# Designing a minibinder for a transglutaminase-like protein

The target is a transglutaminase-like domain-containing protein from Methanosphaera sp. WGK6.

Target sequence: MNQENTSTSKDEVIKTIEKYGGITVTGPVSLYNNFKKFKYDYYYNDIYPLSTELKRIANNQGLNCTDLAQLYYTAYKEMGFTNEIQIVRGTVTCKSGKTFGHVWCRVKDDGKWINVDPSAAAAHGYSYGTLICTNGYTITNINPNWALSDDGKT

Starting binder: LAEFEAGLEGLTPQDREILRRYVDRLEEALRAGEASERQALENVRHNLQFFAEGPKMSPAGARVAEVIADAPDEEAERLVEQLREALRRQ

In silico complex, binder last:
Amino acid sequence: MNQENTSTSKDEVIKTIEKYGGITVTGPVSLYNNFKKFKYDYYYNDIYPLSTELKRIANNQGLNCTDLAQLYYTAYKEMGFTNEIQIVRGTVTCKSGKTFGHVWCRVKDDGKWINVDPSAAAAHGYSYGTLICTNGYTITNINPNWALSDDGKT
Amino acid sequence: LAEFEAGLEGLTPQDREILRRYVDRLEEALRAGEASERQALENVRHNLQFFAEGPKMSPAGARVAEVIADAPDEEAERLVEQLREALRRQ
Repeated sequence: MNQENTSTSKDEVIKTIEKYGGITVTGPVSLYNNFKKFKYDYYYNDIYPLSTELKRIANNQGLNCTDLAQLYYTAYKEMGFTNEIQIVRGTVTCKSGKTFGHVWCRVKDDGKWINVDPSAAAAHGYSYGTLICTNGYTITNINPNWALSDDGKT
Repeated sequence: LAEFEAGLEGLTPQDREILRRYVDRLEEALRAGEASERQALENVRHNLQFFAEGPKMSPAGARVAEVIADAPDEEAERLVEQLREALRRQ
């Protein structure tokens, strides 16, 4: 059944995001706002291939922080936006004082890093630039190989 | 405990919609098998903490979510059962 000669999961990412998010992507913010229509769901911190993540969007199923960050990063790169983007892993601190491991993006705009957390869009409907928890964060990994791979395995 | 029960009385329709999703997920995981029970509970706790942080839940809903998320495993299961009962009575 490998008769298809073109399509890859990366080629489908923008199309799927626009279809189910409902917003034509023209920049980093419009890309982000599509994620407000997606569902955040923490399930054990596995790393899945993009094809699985796209199927979850299409089936209105939840996505974890790694899924959402990978989707945003991939779409951002496919659109060819020029500002530097990173996937990062670190911790976020909630208003309760509790900290959690988390994966998100950041974009360098006018010399300054802006956090871009599609989990915050999906879970809370937060505006661009806001993390899912708002009481502090740390970054421990930048562009880890497992976050940039097509199959999500590292 | 009194804060948890007070929270149950104050739940908004949106609180109930969000909380019911996680109660249903716990029930589904328990039915699926023993091996998934602990992970399902931890998934529920993690989700509840994140939603308690955000603006979709009222203060009452956030209190219910946070108490469950903070509780030890055995107590958390009991509190979820109490939440299920409260959601059913609406």

Every structure and every change in binding described here is computed rather than measured.

## Round 1: N47S+Q49A+F51E+K56L

On binder helix 3, N47 hydrogen-bonds to target D41 and Y42, and Q49 to target S96. Binder F51 and loop residue K56 both touch target A123. What happens with N47S+Q49A+F51E+K56L?

The predicted effect is strongly negative, and no reliable pose emerges. Lost hydrogen bonds may contribute, but the four replacements cannot be judged separately. The starting design remains the incumbent, our best so far.

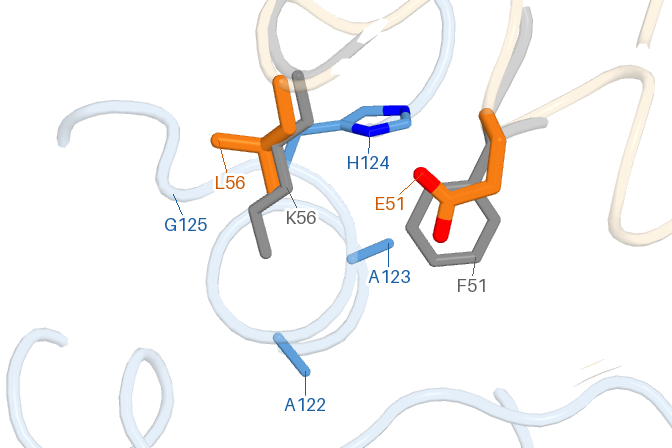
K56L and F51E near target A122, A123 and H124, with old side chains gray, new ones orange and target residues blue. In every panel, a dashed line is a polar contact in that particular model; the text counts only contacts that most of the models share.

## Round 2: G54V+D70P

Binder loop residue G54 grazes target H124 and Y126, while D70 on helix 4 forms a salt bridge with target K98. How do valine and proline fare?

They are expected to hurt badly, leaving the binder's placement uncertain. Valine may crowd the loop, while proline removes a charge and could distort the helix.

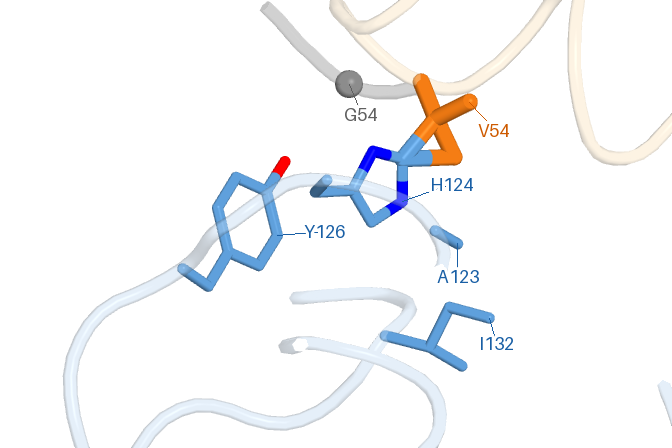
G54V beside target H124, Y126 and I132.

## Round 3: N43A+F50Y+E53M+D70E

Along binder helix 3, N43 meets target Y42 and Y43, F50 nestles among target Y40, F100 and I132, and E53 hydrogen-bonds to target K95 and T134. Binder D70 pairs with target K98. What follows from N43A+F50Y+E53M+D70E?

The predicted effect is negative, with no dependable pose. Possibly tyrosine's hydroxyl suits the hydrophobic pocket poorly, or methionine cannot replace glutamate's hydrogen bonds.

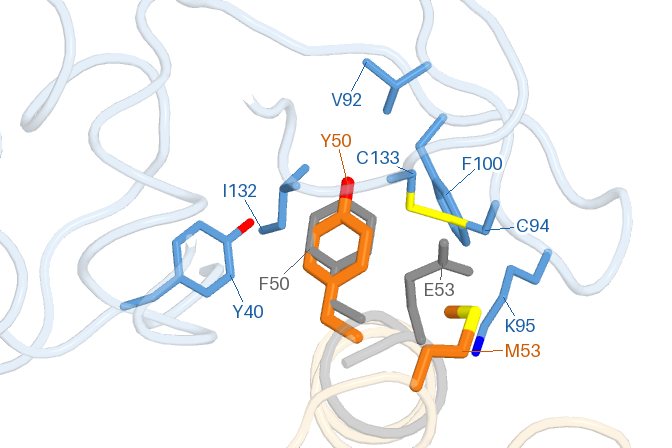
F50Y and E53M among target Y40, C94, K95 and F100.

## Round 4: F51V

Binder F51 rests against target A123. What if its ring alone gives way to valine?

This is expected to hurt. V51 makes no lasting target contact, and binder K56 loses its hydrogen bond to the target A123 backbone. Binder Y22 gains one to the target Y40 backbone, but binder R25 approaches the like-charged target R56. Valine is probably too short to reach across.

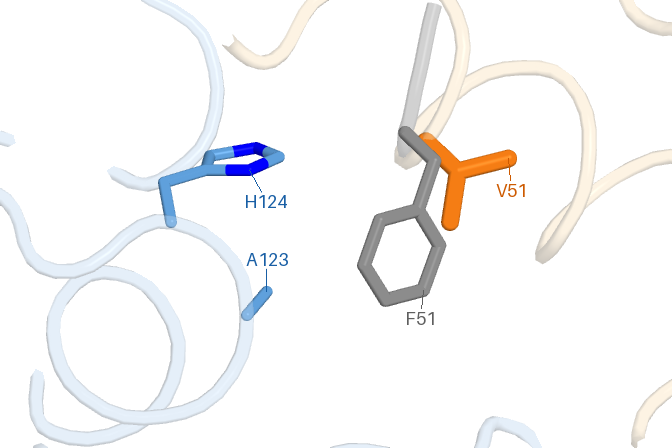
F51V beside target A123 and H124.

## Round 5: Q39K+E53N+K56N+A69I

Binder Q39, on helix 3, lies against target Y44. Binder E53 engages target C94, K95, C133 and T134, and K56 meets target A123 and H124. A69, on binder helix 4, has no steady partner. Where does Q39K+E53N+K56N+A69I lead?

To a negative predicted effect. K39 keeps target Y44, and N53 bonds to the target backbone at K95 and S96 but gives up C133 and T134. N56 and I69 only brush the target. Thinner contact at positions 53 and 56 may be responsible.

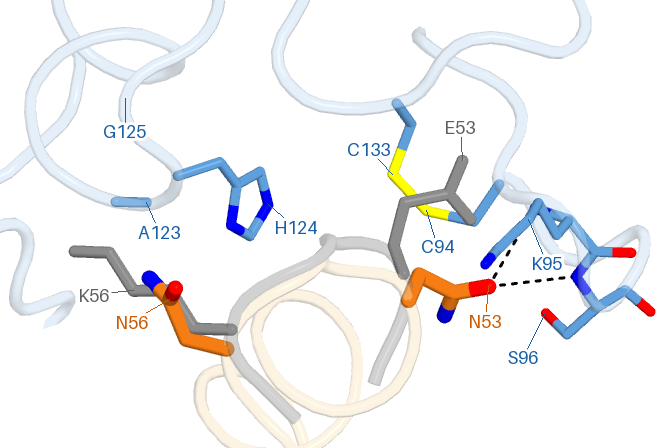
E53N and K56N near target K95, S96, A123 and H124.

## Round 6: D24E+H46Y+G54A+D70E

H46, on binder helix 3, sits against target Y42 and F100. Binder G54 skims target H124, D70 pairs with target K98, and D24 on helix 2 has no lasting contact. What should we expect from D24E+H46Y+G54A+D70E?

The set is expected to hurt greatly, and the pose is unresolved. Every side chain grows, so crowding at position 46 or 54 is plausible.

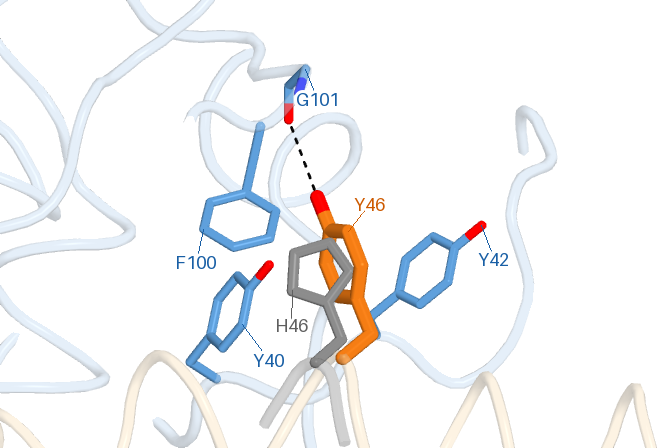
H46Y among target Y40, Y42 and F100.

## Round 7: E66D

E66, on binder helix 4, only just reaches target S96. What does shortening it to aspartate do?

The predicted effect is about neutral, so the incumbent stays. D66 has no steady contact, and binder E53 takes over from Q49 in bonding to target S96. Binder H46 gains a hydrogen bond to target Y40, while binder R21 nears the like-charged target K39. Position 66 seems peripheral.

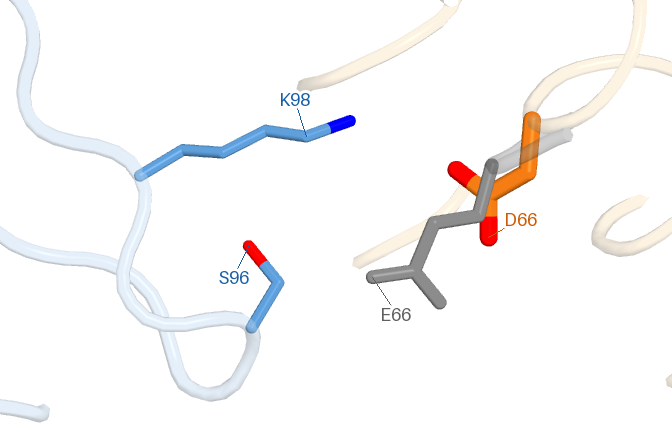
E66D near target S96 and K98.

## Round 8: Q39I+N47V+E53T+G54I

In the binder, Q39 touches target Y44, N47 bonds to target D41 and Y42, E53 bonds to target K95 and T134, and G54 grazes target H124. How does Q39I+N47V+E53T+G54I compare with the incumbent?

Its predicted effect is sharply negative, with no trustworthy placement. All the newcomers branch next to the backbone, which may strain helix 3 and its loop, and valine lacks asparagine's hydrogen-bonding amide.

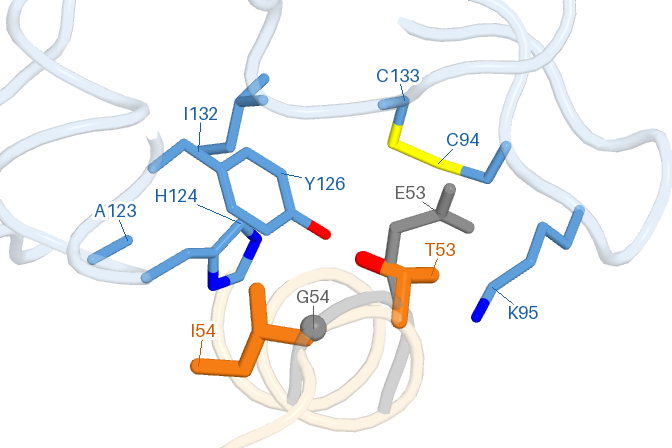
E53T and G54I, laid onto the earlier design's pose, near target K95, H124 and C133.

## Round 9: E53R

Binder E53 lies against target C94, K95 and C133 and hydrogen-bonds to target K95 and T134. What does arginine do here on its own?

It is expected to hurt severely, and no clear pose remains. Arginine is longer, positive and a hydrogen-bond donor, so it probably cannot fill the role of an acceptor held against the target backbone.

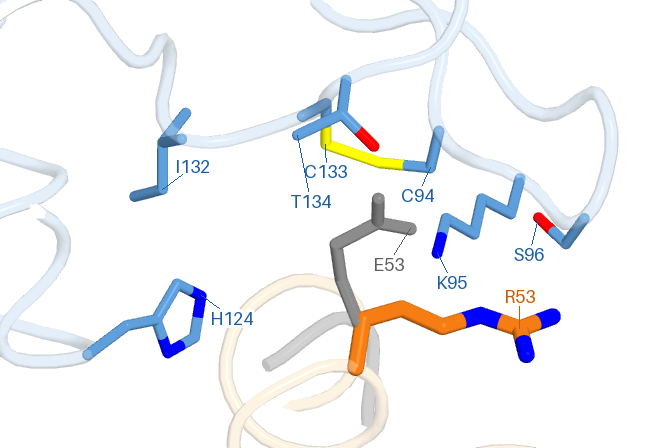
E53R among target C94, K95, C133 and T134.

## Round 10: Y22M+Q49D+F50L+F51H

Y22, on binder helix 2, brushes target Y40 and D41. Binder Q49 meets target S96, K98 and F100, F50 occupies the hydrophobic pocket, and F51 touches target A123. What comes of Y22M+Q49D+F50L+F51H?

The predicted effect is positive, and this becomes the incumbent. D49 forms a salt bridge with target K98, L50 retains target Y40, F100 and I132, and H51 lies against target Y40 and bonds to its backbone. M22 has no steady contact.

The new polar contacts may outweigh the lost links from binder R25 and N47 to target D41 and from binder K56 to the target A123 backbone, though no single replacement can take the credit.

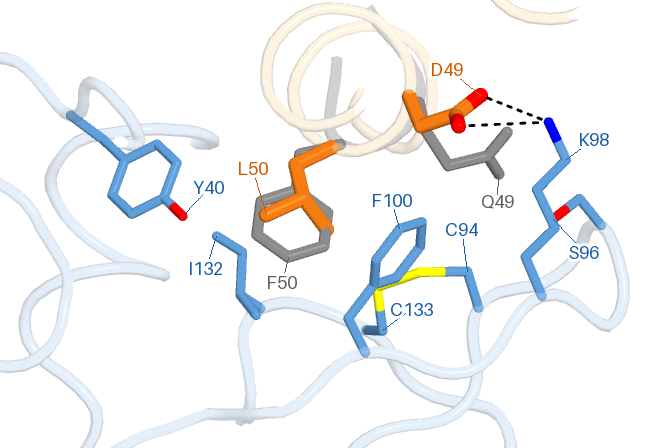
F50L and Q49D among target Y40, K98, F100 and I132.

## Round 11: V44H+V67L

Neither V44 on binder helix 3 nor V67 on helix 4 steadily touches the target. What happens with histidine at 44 and leucine at 67?

The pair is expected to help and is carried forward. Neither new residue holds a target contact, although binder N47 regains its hydrogen bond to target D41. The binder's internal packing may shift, but the contacts do not settle the cause.

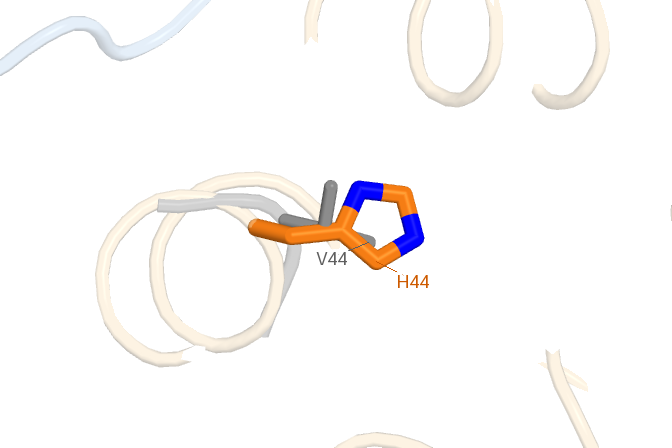
V44H, with no target residue close enough to draw.

## Round 12: R21Q

R21, on binder helix 2, touches target K39, bonds to the target Y40 backbone and forms a salt bridge with target D41. What does neutral glutamine change?

The predicted effect is positive, giving a new incumbent. Q21 keeps the backbone bond and hydrogen-bonds to target D41. Binder E17 gains a salt bridge with target K39, and binder R25 reaches target D41 and Y48. Removing a positive charge beside that lysine probably eases repulsion while preserving polar contact.

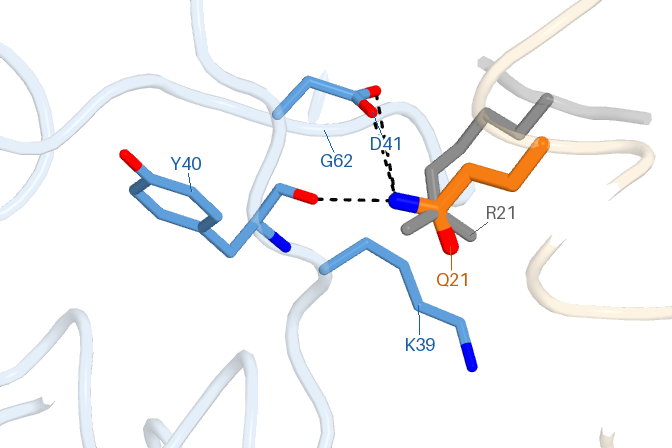
R21Q beside target K39, Y40 and D41.

## Round 13: E17N+M22K+E34R+K56E

On binder helix 2, E17 pairs with target K39 and M22 grazes target D41. In the binder's loops, E34 bonds to target Y48 and K56 to the target A122 backbone. How does E17N+M22K+E34R+K56E play out?

It is expected to hurt substantially. N17 and R34 lose their partners, while E56 bonds to target H124. K22 engages target Y40 and D41, and binder R25 also pairs with D41, but binder Q21 loses its hold on both. Lysine may displace glutamine, and the new salt bridges apparently cannot repay the losses.

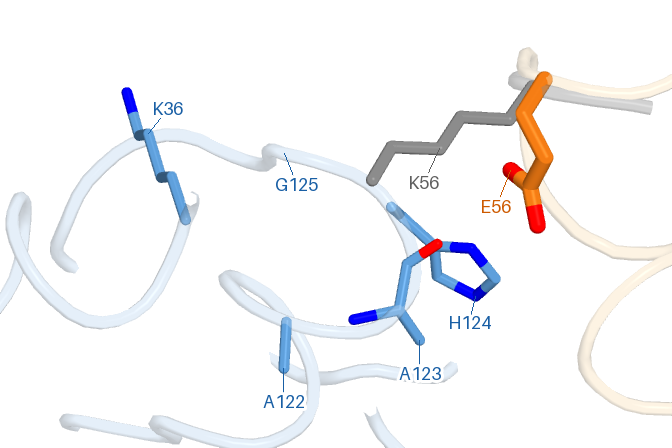
K56E near target K36, A122, A123 and H124.

## Round 14: Q21N+D49E+E53G+P55T

In the binder, Q21 bonds to target Y40 and D41, D49 pairs with target K98, E53 holds the target K95 backbone, and loop residue P55 rests on target H124 and Y126. What about Q21N+D49E+E53G+P55T?

The predicted effect is heavily negative, and the binder cannot be placed reliably. Adding glycine and removing proline may loosen the end of helix 3 and its loop.

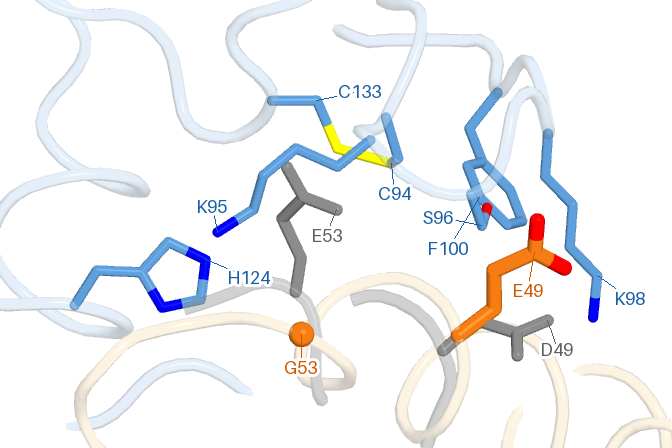
E53G and D49E, laid onto the earlier design's pose, near target K95, K98 and F100.

## Round 15: R25N+N43L+N47F+E53F

Binder R25 bonds to target Y48, N43 touches target Y42, N47 bonds to target D41 and Y42, and E53 to target K95. How does the interface take R25N+N43L+N47F+E53F?

These replacements are expected to hurt a great deal, with no convincing pose. Bulky rings at 47 and 53 probably fit poorly where polar side chains were making hydrogen bonds.

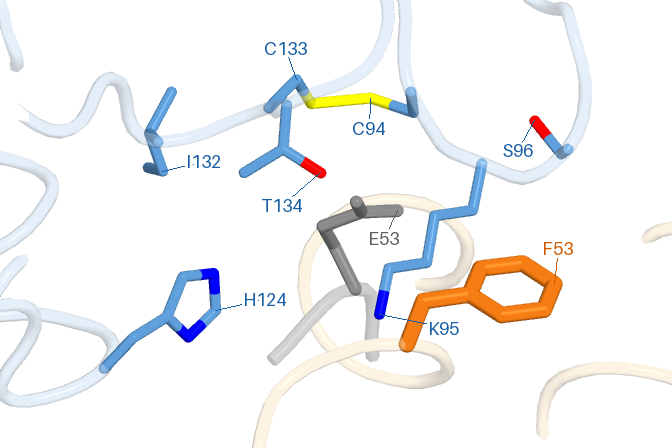
E53F among target C94, K95 and C133.

## Round 16: E53R

Binder E53 still lies against target C94 and C133 and bonds to the target K95 backbone, though no longer to T134. What does arginine do in this revised binder?

Again the predicted effect is strongly negative and the pose uncertain. The same result in two backgrounds suggests a local mismatch of size or charge.

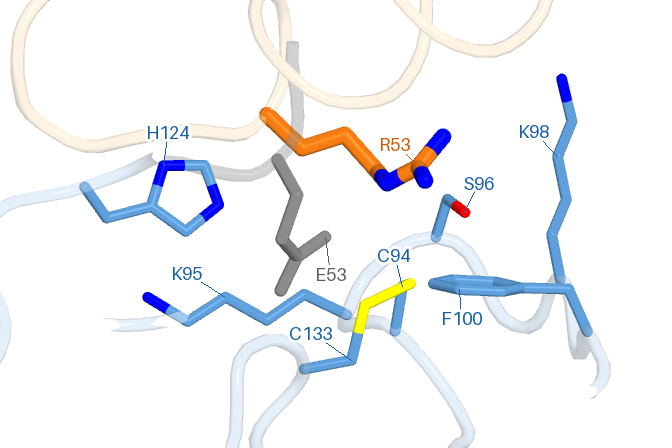
E53R near target C94, K95, K98 and C133.

## What this target asks of a binder

The best design carries R21Q+Y22M+V44H+Q49D+F50L+F51H+V67L, from rounds 10, 11 and 12. Their combined predicted effect is strongly positive, and the interface is modelled with confidence.

Final binder: LAEFEAGLEGLTPQDREILRQMVDRLEEALRAGEASERQALENHRHNLDLHAEGPKMSPAGARVAELIADAPDEEAERLVEQLREALRRQ

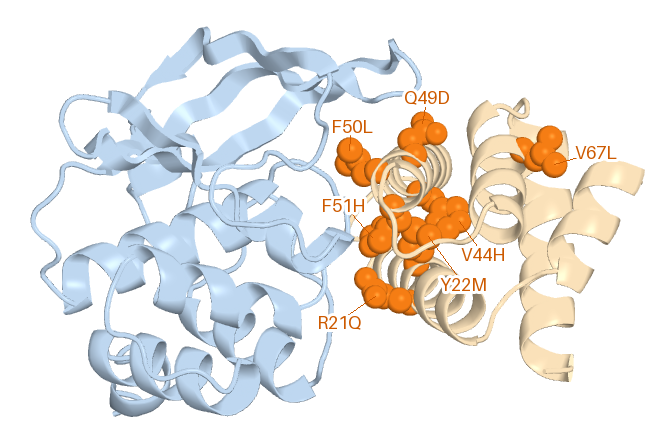
The whole final complex, with the target pale blue, the binder pale orange and side chains that differ from the start as orange spheres.

The predictions favor an interface carried by binder helix 3. Hydrophobic L50 sits among target Y40, Y42, F100 and I132, with binder H46 against target Y42 and F100. Around them belong hydrogen-bonding side chains that reach the target backbone: N47 to target Y42, H51 to target Y40, and E53 to target K95. Acidic binder residues D49 and D70 pair with target K98.

On binder helix 2, they favor neutral, polar Q21 beside target K39 and D41, with acids at 17 and 28 facing target K39 and R56. In the binder's loops, E34 bonds to target Y48, while P55 and K56 cover the region around target H124.

The clearest things to avoid, each tested alone, are arginine at 53 and a short valine at 51. With less certainty, because the replacements come in groups, the predictions also disfavor nonpolar residues at 47, anything larger than glycine at 54, and new salt bridges gained at the cost of existing polar contacts.